The target is the arginine repressor of Lachnospira eligens: MKTDRHKKILEVIDRYEVGTQEELAKILNDEGYNVTQATVSRDIRELNLSKVSVDGKRTRYATLTKDKPVASDKFLTVLKEGFVSMDMAQNILVIKTAPGMAMAVCAAIDALEWNEIVGSIAGDDTIMCAVRTVNDTLLVMNKIKKLIKNN

The starting design is a 94-residue minibinder: GTEELIEELIRLIERMKISLERLIAAKGRRTKKKYMARFERAQIKAFKLTRYLLDEAPEYEPILRPLADKANFYFITYLKVEKRVIEEERRAKQ

Predicted complex (target, then binder):
């Protein structure tokens, strides 16, 4: 119950630009969690969430971590140079890589520490990622697409 | 030519190996950062060159595959070592 609500909060703030506790409470209540703003305030504190600037004019809630991985050149290079294609089978993300590169690409993805991915297995040219939900699988695919296109 | 680029790839992979070994042996923060930077520069070039050669000279895949396997192994090992370096620095600052 509390664990499920916390997981939903992290999903919501990752997917949407949520700028106020009132917005977060409304989204959770629309999903059936029956929370007050006081409950949401305690959840934000317990999850160590902070408001961060989007563009200097707007803020959104995000997890605050000093060591959160940023997509650096070493990971982007491995991902871009090894990646061939990807597709989903419900909540399984399948990534095809250049021959022999699945382990390196998988290691780069693991280093990004995305919470949507429960675990991954790499073969020679194929990675299978177990993702929490089908919707999260779509989100992970979009994240990968952006990383590959922006380099 | 292709053979010259393969020789360059071999040199880059050797640079990855040496930088990783020196990082593991390093005792000072500045020295660790130096070898981390050297490793990453060589790694980025090696992965780009490997993909280029596989795309442009696929007939060399039997030679390129063992080289790629080495580069992949050093990269995976480096990530484990880097994580330990970061954790050691965090604990030292507490």
């Amino acid at each position: 119950m509390k664990t499920d609500r916390h997981k939903k909060i992290l999903e919501v703030i990752d997917r949407y630009e949520v700028g106020t506790q009132e917005e977060l409470a409304k989204i959770l209540n629309d999903e059936g969690y029956n929370v007050t703003q006081a409950t949401v305030s305690r959840d934000i504190r317990e999850l160590n969430l902070s408001k961060v600037s989007v563009d200097g004019k707007r803020t959104r809630y995000a997890t605050l971590t000093k060591d959160k991985p940023v997509a650096s050149d070493k990971f982007l290079t491995v991902l871009k140079e090894g990646f061939v294609s990807m597709d989903m089978a419900q909540n399984i993300l399948v990534i095809k890589t250049a021959p022999g590169m699945a382990m390196a690409v998988c290691a780069a993805i693991d280093a990004l520490e995305w919470n949507e991915i429960v675990g991954s297995i790499a073969g020679d040219d194929t990675i299978m990622c177990a993702v929490r939900t089908v919707n999260d699988t779509l989100l992970v695919m979009n994240k990968i697409k952006k990383l590959i296109k922006n380099n | 030519g292709t053979e010259e680029l393969i020789e360059e790839l071999i040199r880059l992979i050797e640079r990855m190996k040496i930088s990783l070994e020196r990082l593991i042996a390093a005792k000072g923060r500045r020295t660790k950062k130096k070898y981390m930077a050297r490793f990453e520069r060589a790694q980025i070039k090696a992965f780009k060159l490997t993909r280029y050669l596989l795309d442009e000279a696929p007939e060399y895949e039997p030679i390129l595959r063992p080289l790629a396997d080495k580069a992949n192994f050093y990269f995976i090992t480096y990530l484990k070592v880097e994580k330990r370096v970061i954790e050691e620095e965090r604990r030292a600052k507490q």

The binder lays its second and third helices across a largely helical site. Binder Phe47, Phe75, Ile76 and Leu79 cover a nonpolar patch made of target Phe75, Val78, Met101, Met103, Ala104 and Ala107. Around it, binder Glu40 and Glu82 form salt bridges with target Lys74, and binder Arg65 pairs with target Asp124. Binder Gln43, Arg51 and Asn72 hydrogen-bond to the target's backbone.

All structures and effects of swaps described here are computed, not measured. Each variant is made from, and compared with, the best design so far, called the parent sequence.

## Variant 1: K93R

Does K93R compromise recognition of the target?

Result: No, predicted recognition is unaffected. Near the end of binder helix 3, neither lysine nor arginine keeps a steady hold on the target. The parent sequence stays.

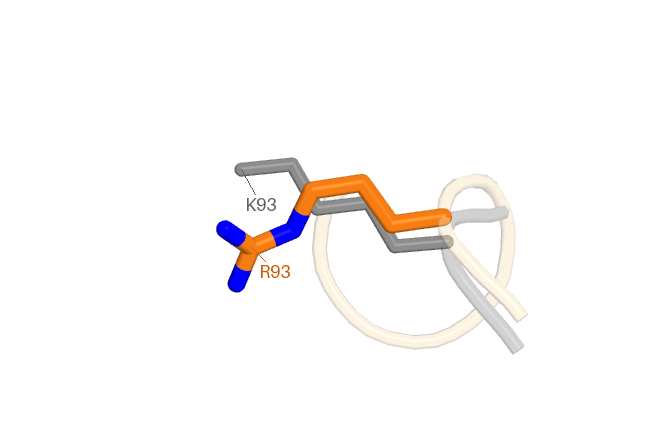
K93R is overlaid on the new pose, old side chain gray and new orange, with no target residue (blue in other close-ups) near enough to draw. Here and below, any dashes link polar atoms that lie close in one sampled model; the text follows the consensus of the predictions, so the two can differ.

## Variant 2: I76Y and R90K

Would the I76Y, R90K variant be preferred over the parent sequence?

Result: No, the parent is predicted to bind far better. In binder helix 3, Ile76 rests against target Met103, while Arg90 has no lasting partner. The variant cannot be placed reliably. Crowding by the larger tyrosine is plausible, but the swaps are not tested separately.

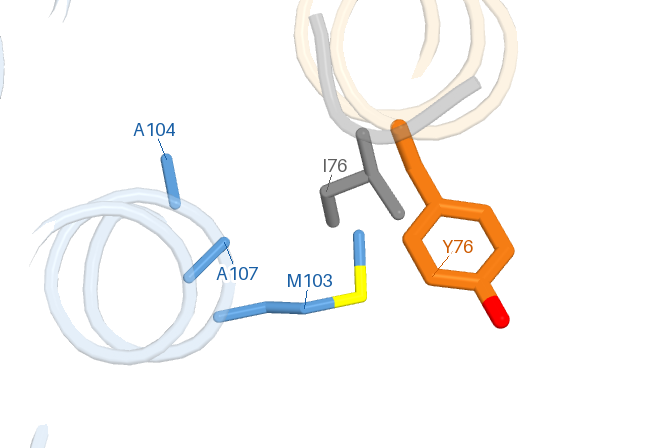
I76Y is shown with target Met103, Ala104 and Ala107.

## Variant 3: R90M

Is there reason to worry that R90M might wreck binding?

Result: No, it is predicted to leave binding alone. This helix 3 position makes no steady target contact with either side chain, so its charge appears dispensable. The swap is not kept.

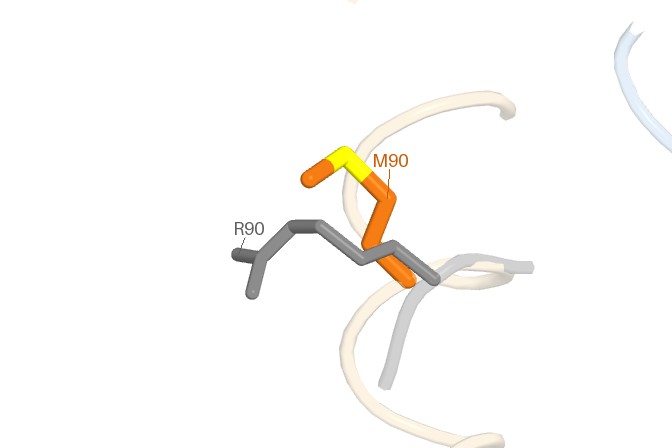
R90M is overlaid on the new pose, with no target residue near enough to draw.

## Variant 4: I76A and L79V

Do I76A and L79V compromise recognition?

Result: No, modelled recognition is about the same. Both swaps shorten nonpolar side chains on binder helix 3. Ala76 still meets target Met103. Where Leu79 sits against target Phe75 and Ala107, Val79 only grazes these and Ala111. The parent sequence is retained.

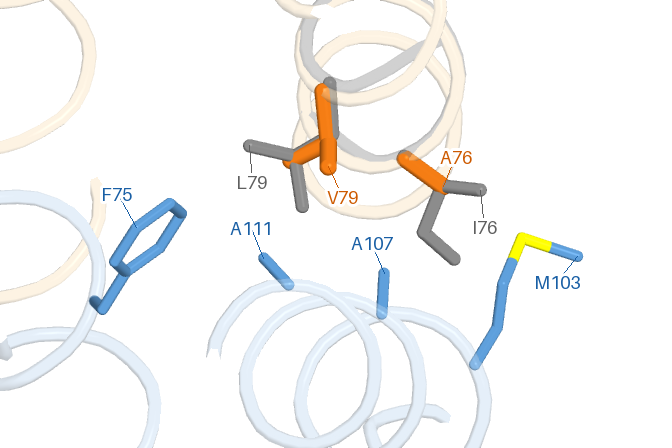
L79V and I76A are overlaid on the new pose beside target Phe75, Met103, Ala107 and Ala111.

## Variant 5: F47R

Would the F47R variant be preferred for engaging the target?

Result: No, the parent sequence is expected to bind far better. Phe47, on binder helix 2, lies against target Val78, Met101 and Ala104. With arginine, no dependable binding arrangement emerges, probably because burying a charge among these nonpolar residues is costly.

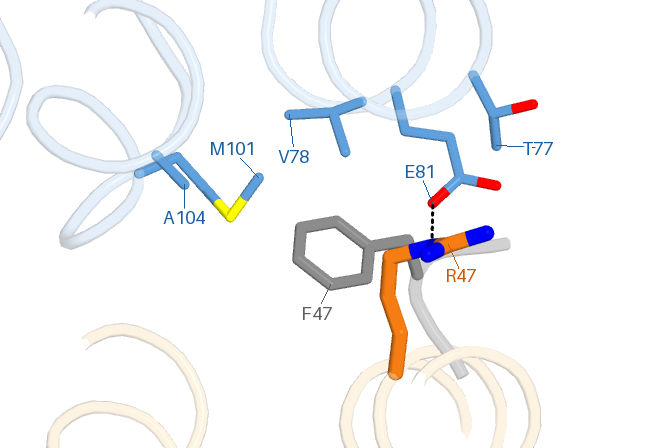
F47R is shown with target Thr77, Val78, Glu81, Met101 and Ala104.

## Variant 6: I44W

Should we worry that I44W might wreck binding?

Result: Yes, binding is predicted to worsen greatly. Ile44, on binder helix 2, fits against target Asp73, Lys74 and Thr77. The variant's placement is uncertain, which suggests that a bulky, rigid ring does not fit there. The swap is dropped.

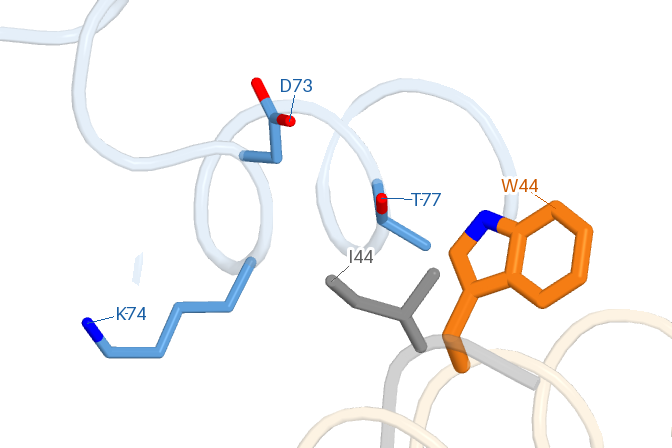
I44W is shown with target Asp73, Lys74 and Thr77.

## Variant 7: Q43D and L79W

Do Q43D and L79W compromise recognition?

Result: Yes, predicted recognition is severely compromised. Gln43, on binder helix 2, hydrogen-bonds to the backbone of target Lys74, and binder Leu79 contacts target Phe75 and Ala107. Aspartate lacks glutamine's donor group and tryptophan adds bulk, so either could be responsible. The variant has no trustworthy pose and is set aside.

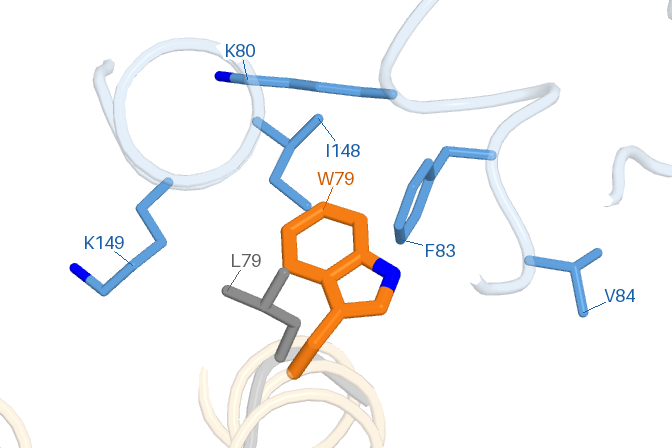
L79W is overlaid on the new pose beside target Lys80, Phe83, Val84, Ile148 and Lys149.

## Variant 8: K33R and K93R

Would the K33R, K93R variant be preferred over the parent sequence?

Result: Yes, it is predicted to bind slightly better, and both swaps are carried forward. Neither lysine has a steady partner. In a shifted pose, Arg33 on binder helix 2 contacts target Tyr16 and Ile27 and forms a salt bridge with Glu23. Binder Arg93 pairs with target Glu17 and makes a backbone hydrogen bond to target Arg58, despite their like charges. Since K93R alone is neutral, the gain seems to need K33R, alone or in combination.

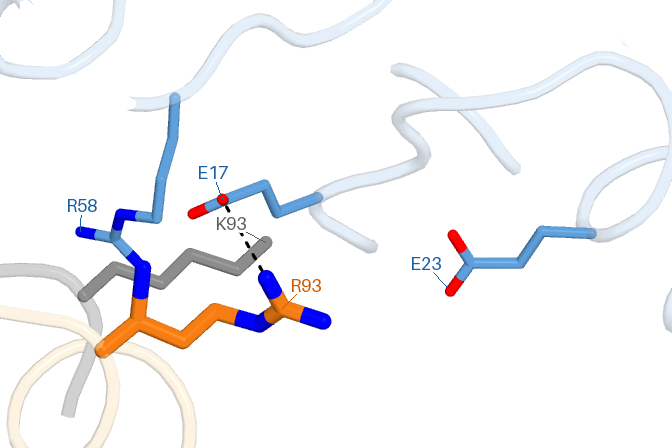
K93R is overlaid on the new pose beside target Glu17, Glu23 and Arg58.

## Variant 9: L79W

Is L79W on its own a cause for concern?

Result: Yes, binding is predicted to be far worse. Binder Leu79 now touches target Lys74 and Phe75, whereas tryptophan reaches Phe75, Ala107, Asp110 and Ala111. Meanwhile, binder Arg33 loses target Tyr16 and Glu23. The large ring may disturb how the helices sit, and the swap is rejected.

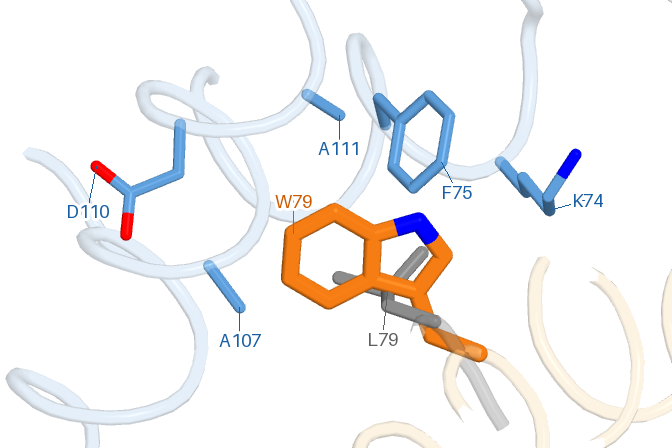
L79W is shown with target Lys74, Phe75, Ala107, Asp110 and Ala111.

## Variant 10: R93E

Does R93E compromise recognition?

Result: No, computed recognition is essentially unchanged. Glutamate gives up the contacts of binder Arg93 with target Glu17 and Arg58, and binder Arg33 loses its salt bridge to target Glu23. These outlying contacts apparently contribute little. The parent sequence keeps Arg93.

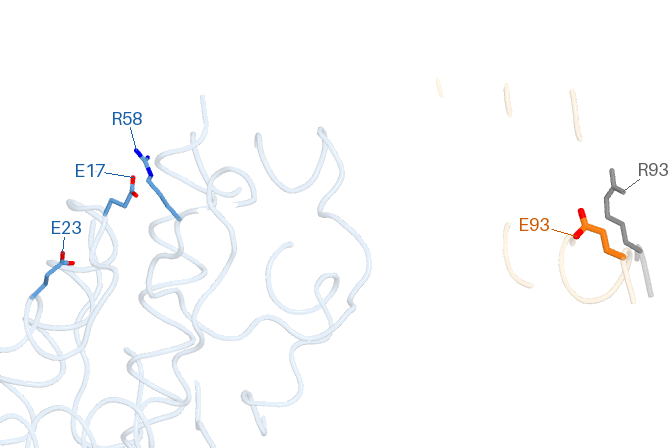
R93E is shown with target Glu17, Glu23 and Arg58.

## Variant 11: L79V

Would the L79V variant be preferred for engaging the target?

Result: Yes, it is predicted to bind better and becomes the parent sequence. Binder Leu79 touches target Lys74 and Phe75, while valine touches only Phe75. A compact side chain may seat more easily, consistent with tryptophan's poor showing. The benefit seems to depend on context, since L79V with I76A is neutral in the starting design.

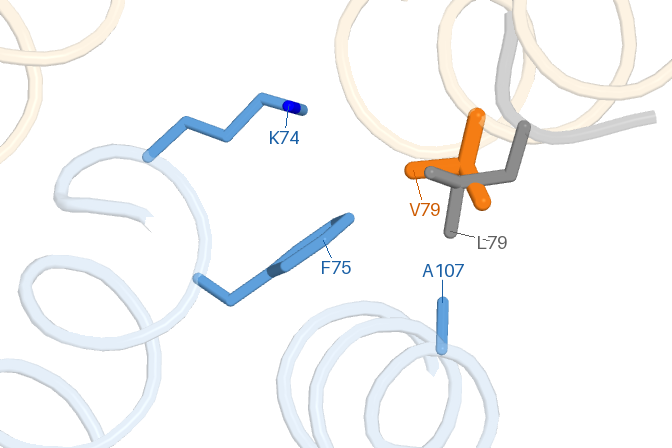
L79V is shown with target Lys74, Phe75 and Ala107.

## Variant 12: R93Y

Should we worry that R93Y might spoil binding?

Result: No, modelled binding holds steady. Tyrosine keeps the contacts of binder Arg93 with target Glu17 and Arg58, including the backbone hydrogen bond, but loses the salt bridge arginine now makes with target Glu23. Charge again seems unimportant here, and the parent sequence stands.

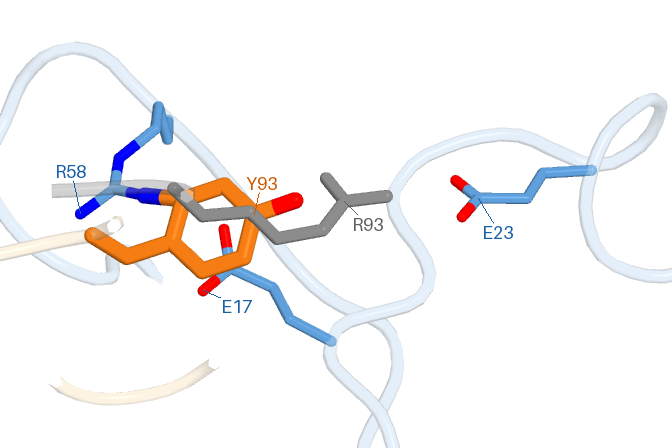
R93Y is shown with target Glu17, Glu23 and Arg58.

## Variant 13: D69R

Does D69R compromise recognition?

Result: No, predicted recognition improves slightly, and the swap is kept. Asp69, on binder helix 3, has no steady partner, while arginine forms a salt bridge with target Asp124. A long, positive side chain plausibly suits this acidic loop. Binder Arg51 also gains a hydrogen bond to the backbone of target Phe83, and binder Leu54 meets target Pro99.

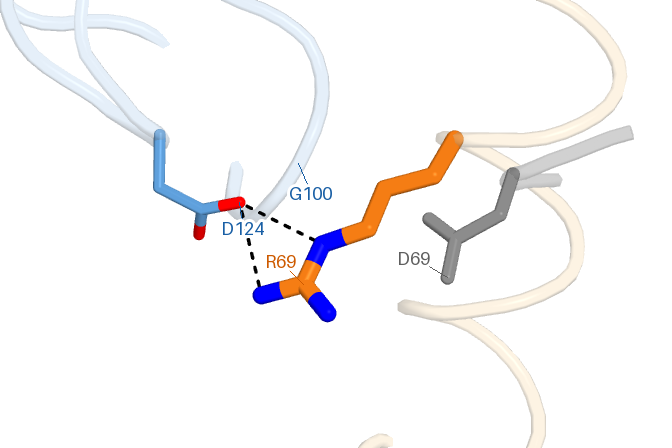
D69R is shown with target Gly100 and Asp124.

## Variant 14: I76A

Would the I76A variant be preferred over the parent sequence?

Result: No, neither is predicted to bind better. Alanine at binder position 76 touches target Met103 as isoleucine does, so the extra carbons appear unnecessary. Ile76 remains.

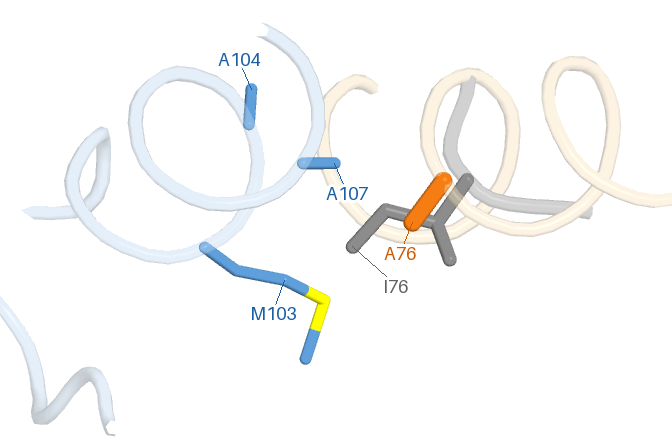
I76A is shown with target Met103, Ala104 and Ala107.

## Variant 15: R51K

Is there reason to fear that R51K might harm binding?

Result: Yes, binding is predicted to worsen. Arg51, on binder helix 2, hydrogen-bonds to the backbone of target Glu81 and Phe83. Lysine still touches Glu81 but makes neither bond. Since the charge is unchanged, arginine's branched array of donors is probably what matters. Arg51 stays.

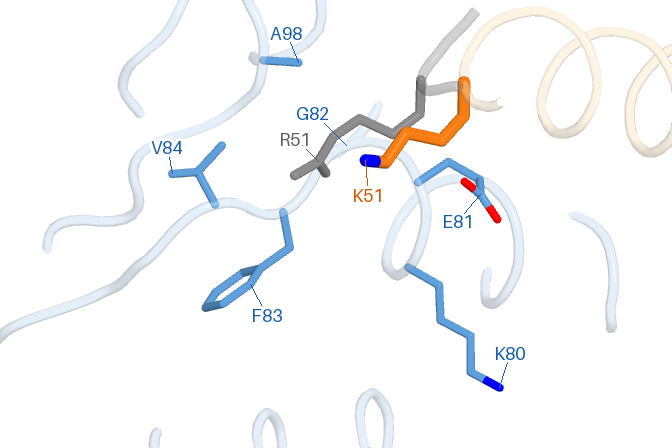
R51K is shown with target Lys80, Glu81, Gly82, Phe83, Val84 and Ala98.

## Variant 16: N72S

Does N72S compromise recognition?

Result: No, modelled recognition improves, and this variant becomes the parent sequence. On binder helix 3, serine preserves asparagine's hydrogen bond to the backbone of target Gly100 but drops its contact with Ala104. Making that bond with less bulk may ease the fit, though no new contact explains the gain.

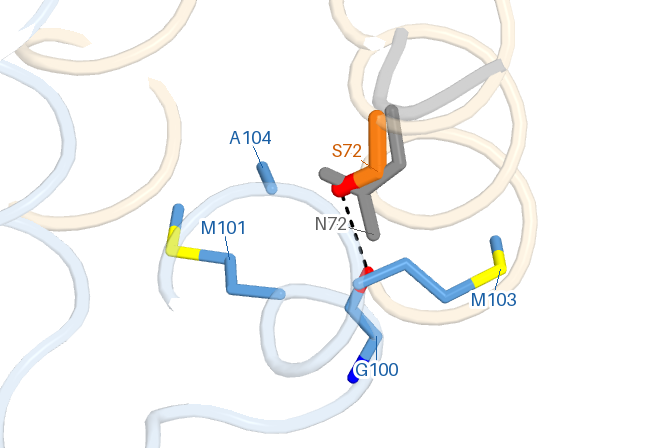
N72S is shown with target Gly100, Met101, Met103 and Ala104.

## Variant 17: I44K

Would the I44K variant be preferred for engaging the target?

Result: No, it is expected to bind about as well as the parent sequence, which is retained. Binder Lys44 keeps isoleucine's contacts with target Asp73 and Thr77, loses Lys74 and adds a salt bridge to Asp73. A flexible chain seems to fit where tryptophan does not.

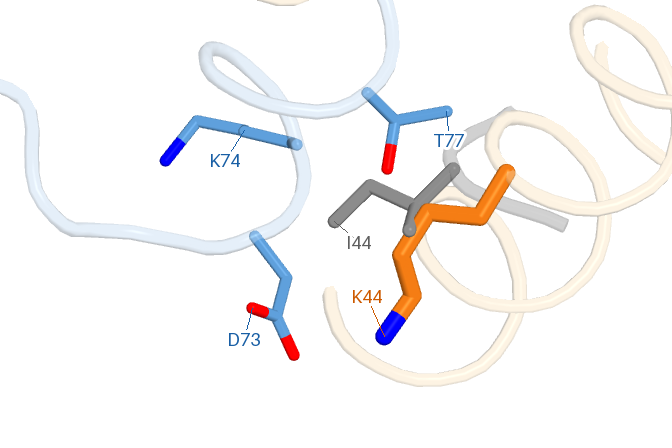
I44K is shown with target Asp73, Lys74 and Thr77.

## Variant 18: F47S

Should we worry that F47S might wreck binding?

Result: No, predicted binding is about the same. Binder Ser47 touches target Glu81 in place of Val78, Met101 and Ala104. New salt bridges, from binder Arg30 to target Asp30 and binder Glu40 to target Lys8, may compensate. F47R may therefore suffer more from adding arginine than from losing the ring, although its parent differs. Phe47 is kept.

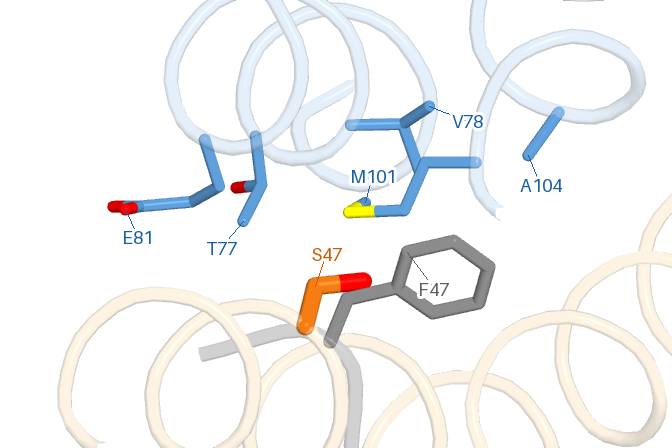
F47S is shown with target Thr77, Val78, Glu81, Met101 and Ala104.

## Variant 19: V81A and I86E

Do V81A and I86E compromise recognition?

Result: No, computed recognition is unaffected. Neither position on binder helix 3 engages the target steadily, before or after the swaps. The parent sequence is unchanged.

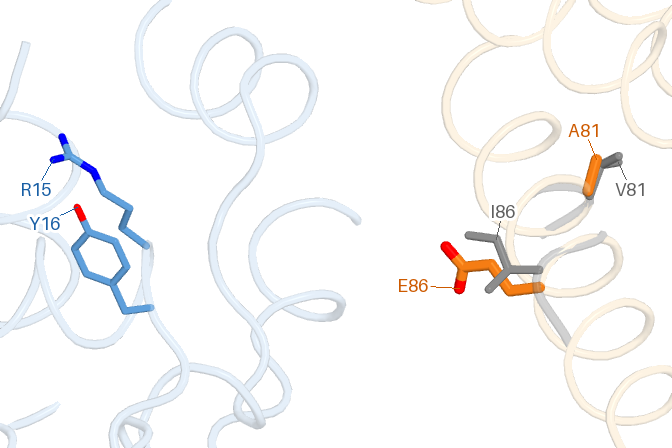
I86E and V81A are shown with target Arg15 and Tyr16.

## The best design

The overall best carries K33R, D69R, N72S, L79V and K93R, and is predicted to bind far better than the start, with a confidently modelled interface: GTEELIEELIRLIERMKISLERLIAAKGRRTKRKYMARFERAQIKAFKLTRYLLDEAPEYEPILRPLARKASFYFITYVKVEKRVIEEERRARQ

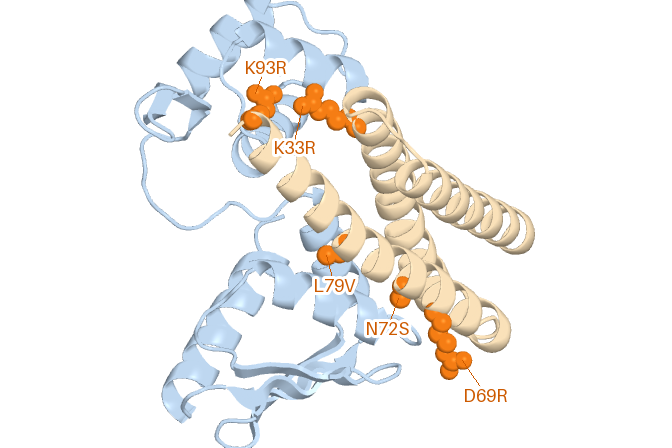
The whole complex is shown with the target pale blue, the binder pale orange and the side chains that differ from the start as orange spheres.

## What this target wants

The predictions favor a close, uncrowded fit along binder helix 3. Binder Phe75, never varied, covers the nonpolar patch. Beside it, the preferred residues are a compact valine at 79, against target Phe75, and a small hydrogen-bonding serine at 72, against target Gly100. Isoleucine or alanine serves at 76. On helix 2, position 44 accepts isoleucine or lysine, and Phe47 covers nonpolar surface, although serine is tolerated.

Around the patch, the predictions favor arginine at binder position 51 for bonding to the target's backbone and, more mildly, at 69 for pairing with target Asp124. Binder Glu40, Gln43 and Glu82 engage target Lys74, though none is tested alone. Arg33 and Arg93 together bring a slight gain, but position 93 tolerates very different side chains.

The swaps to avoid for predicted binding are tryptophan at binder positions 44 or 79, arginine at 47 and lysine at 51. Tyrosine at 76 is also suspect, although it is only tried alongside another swap.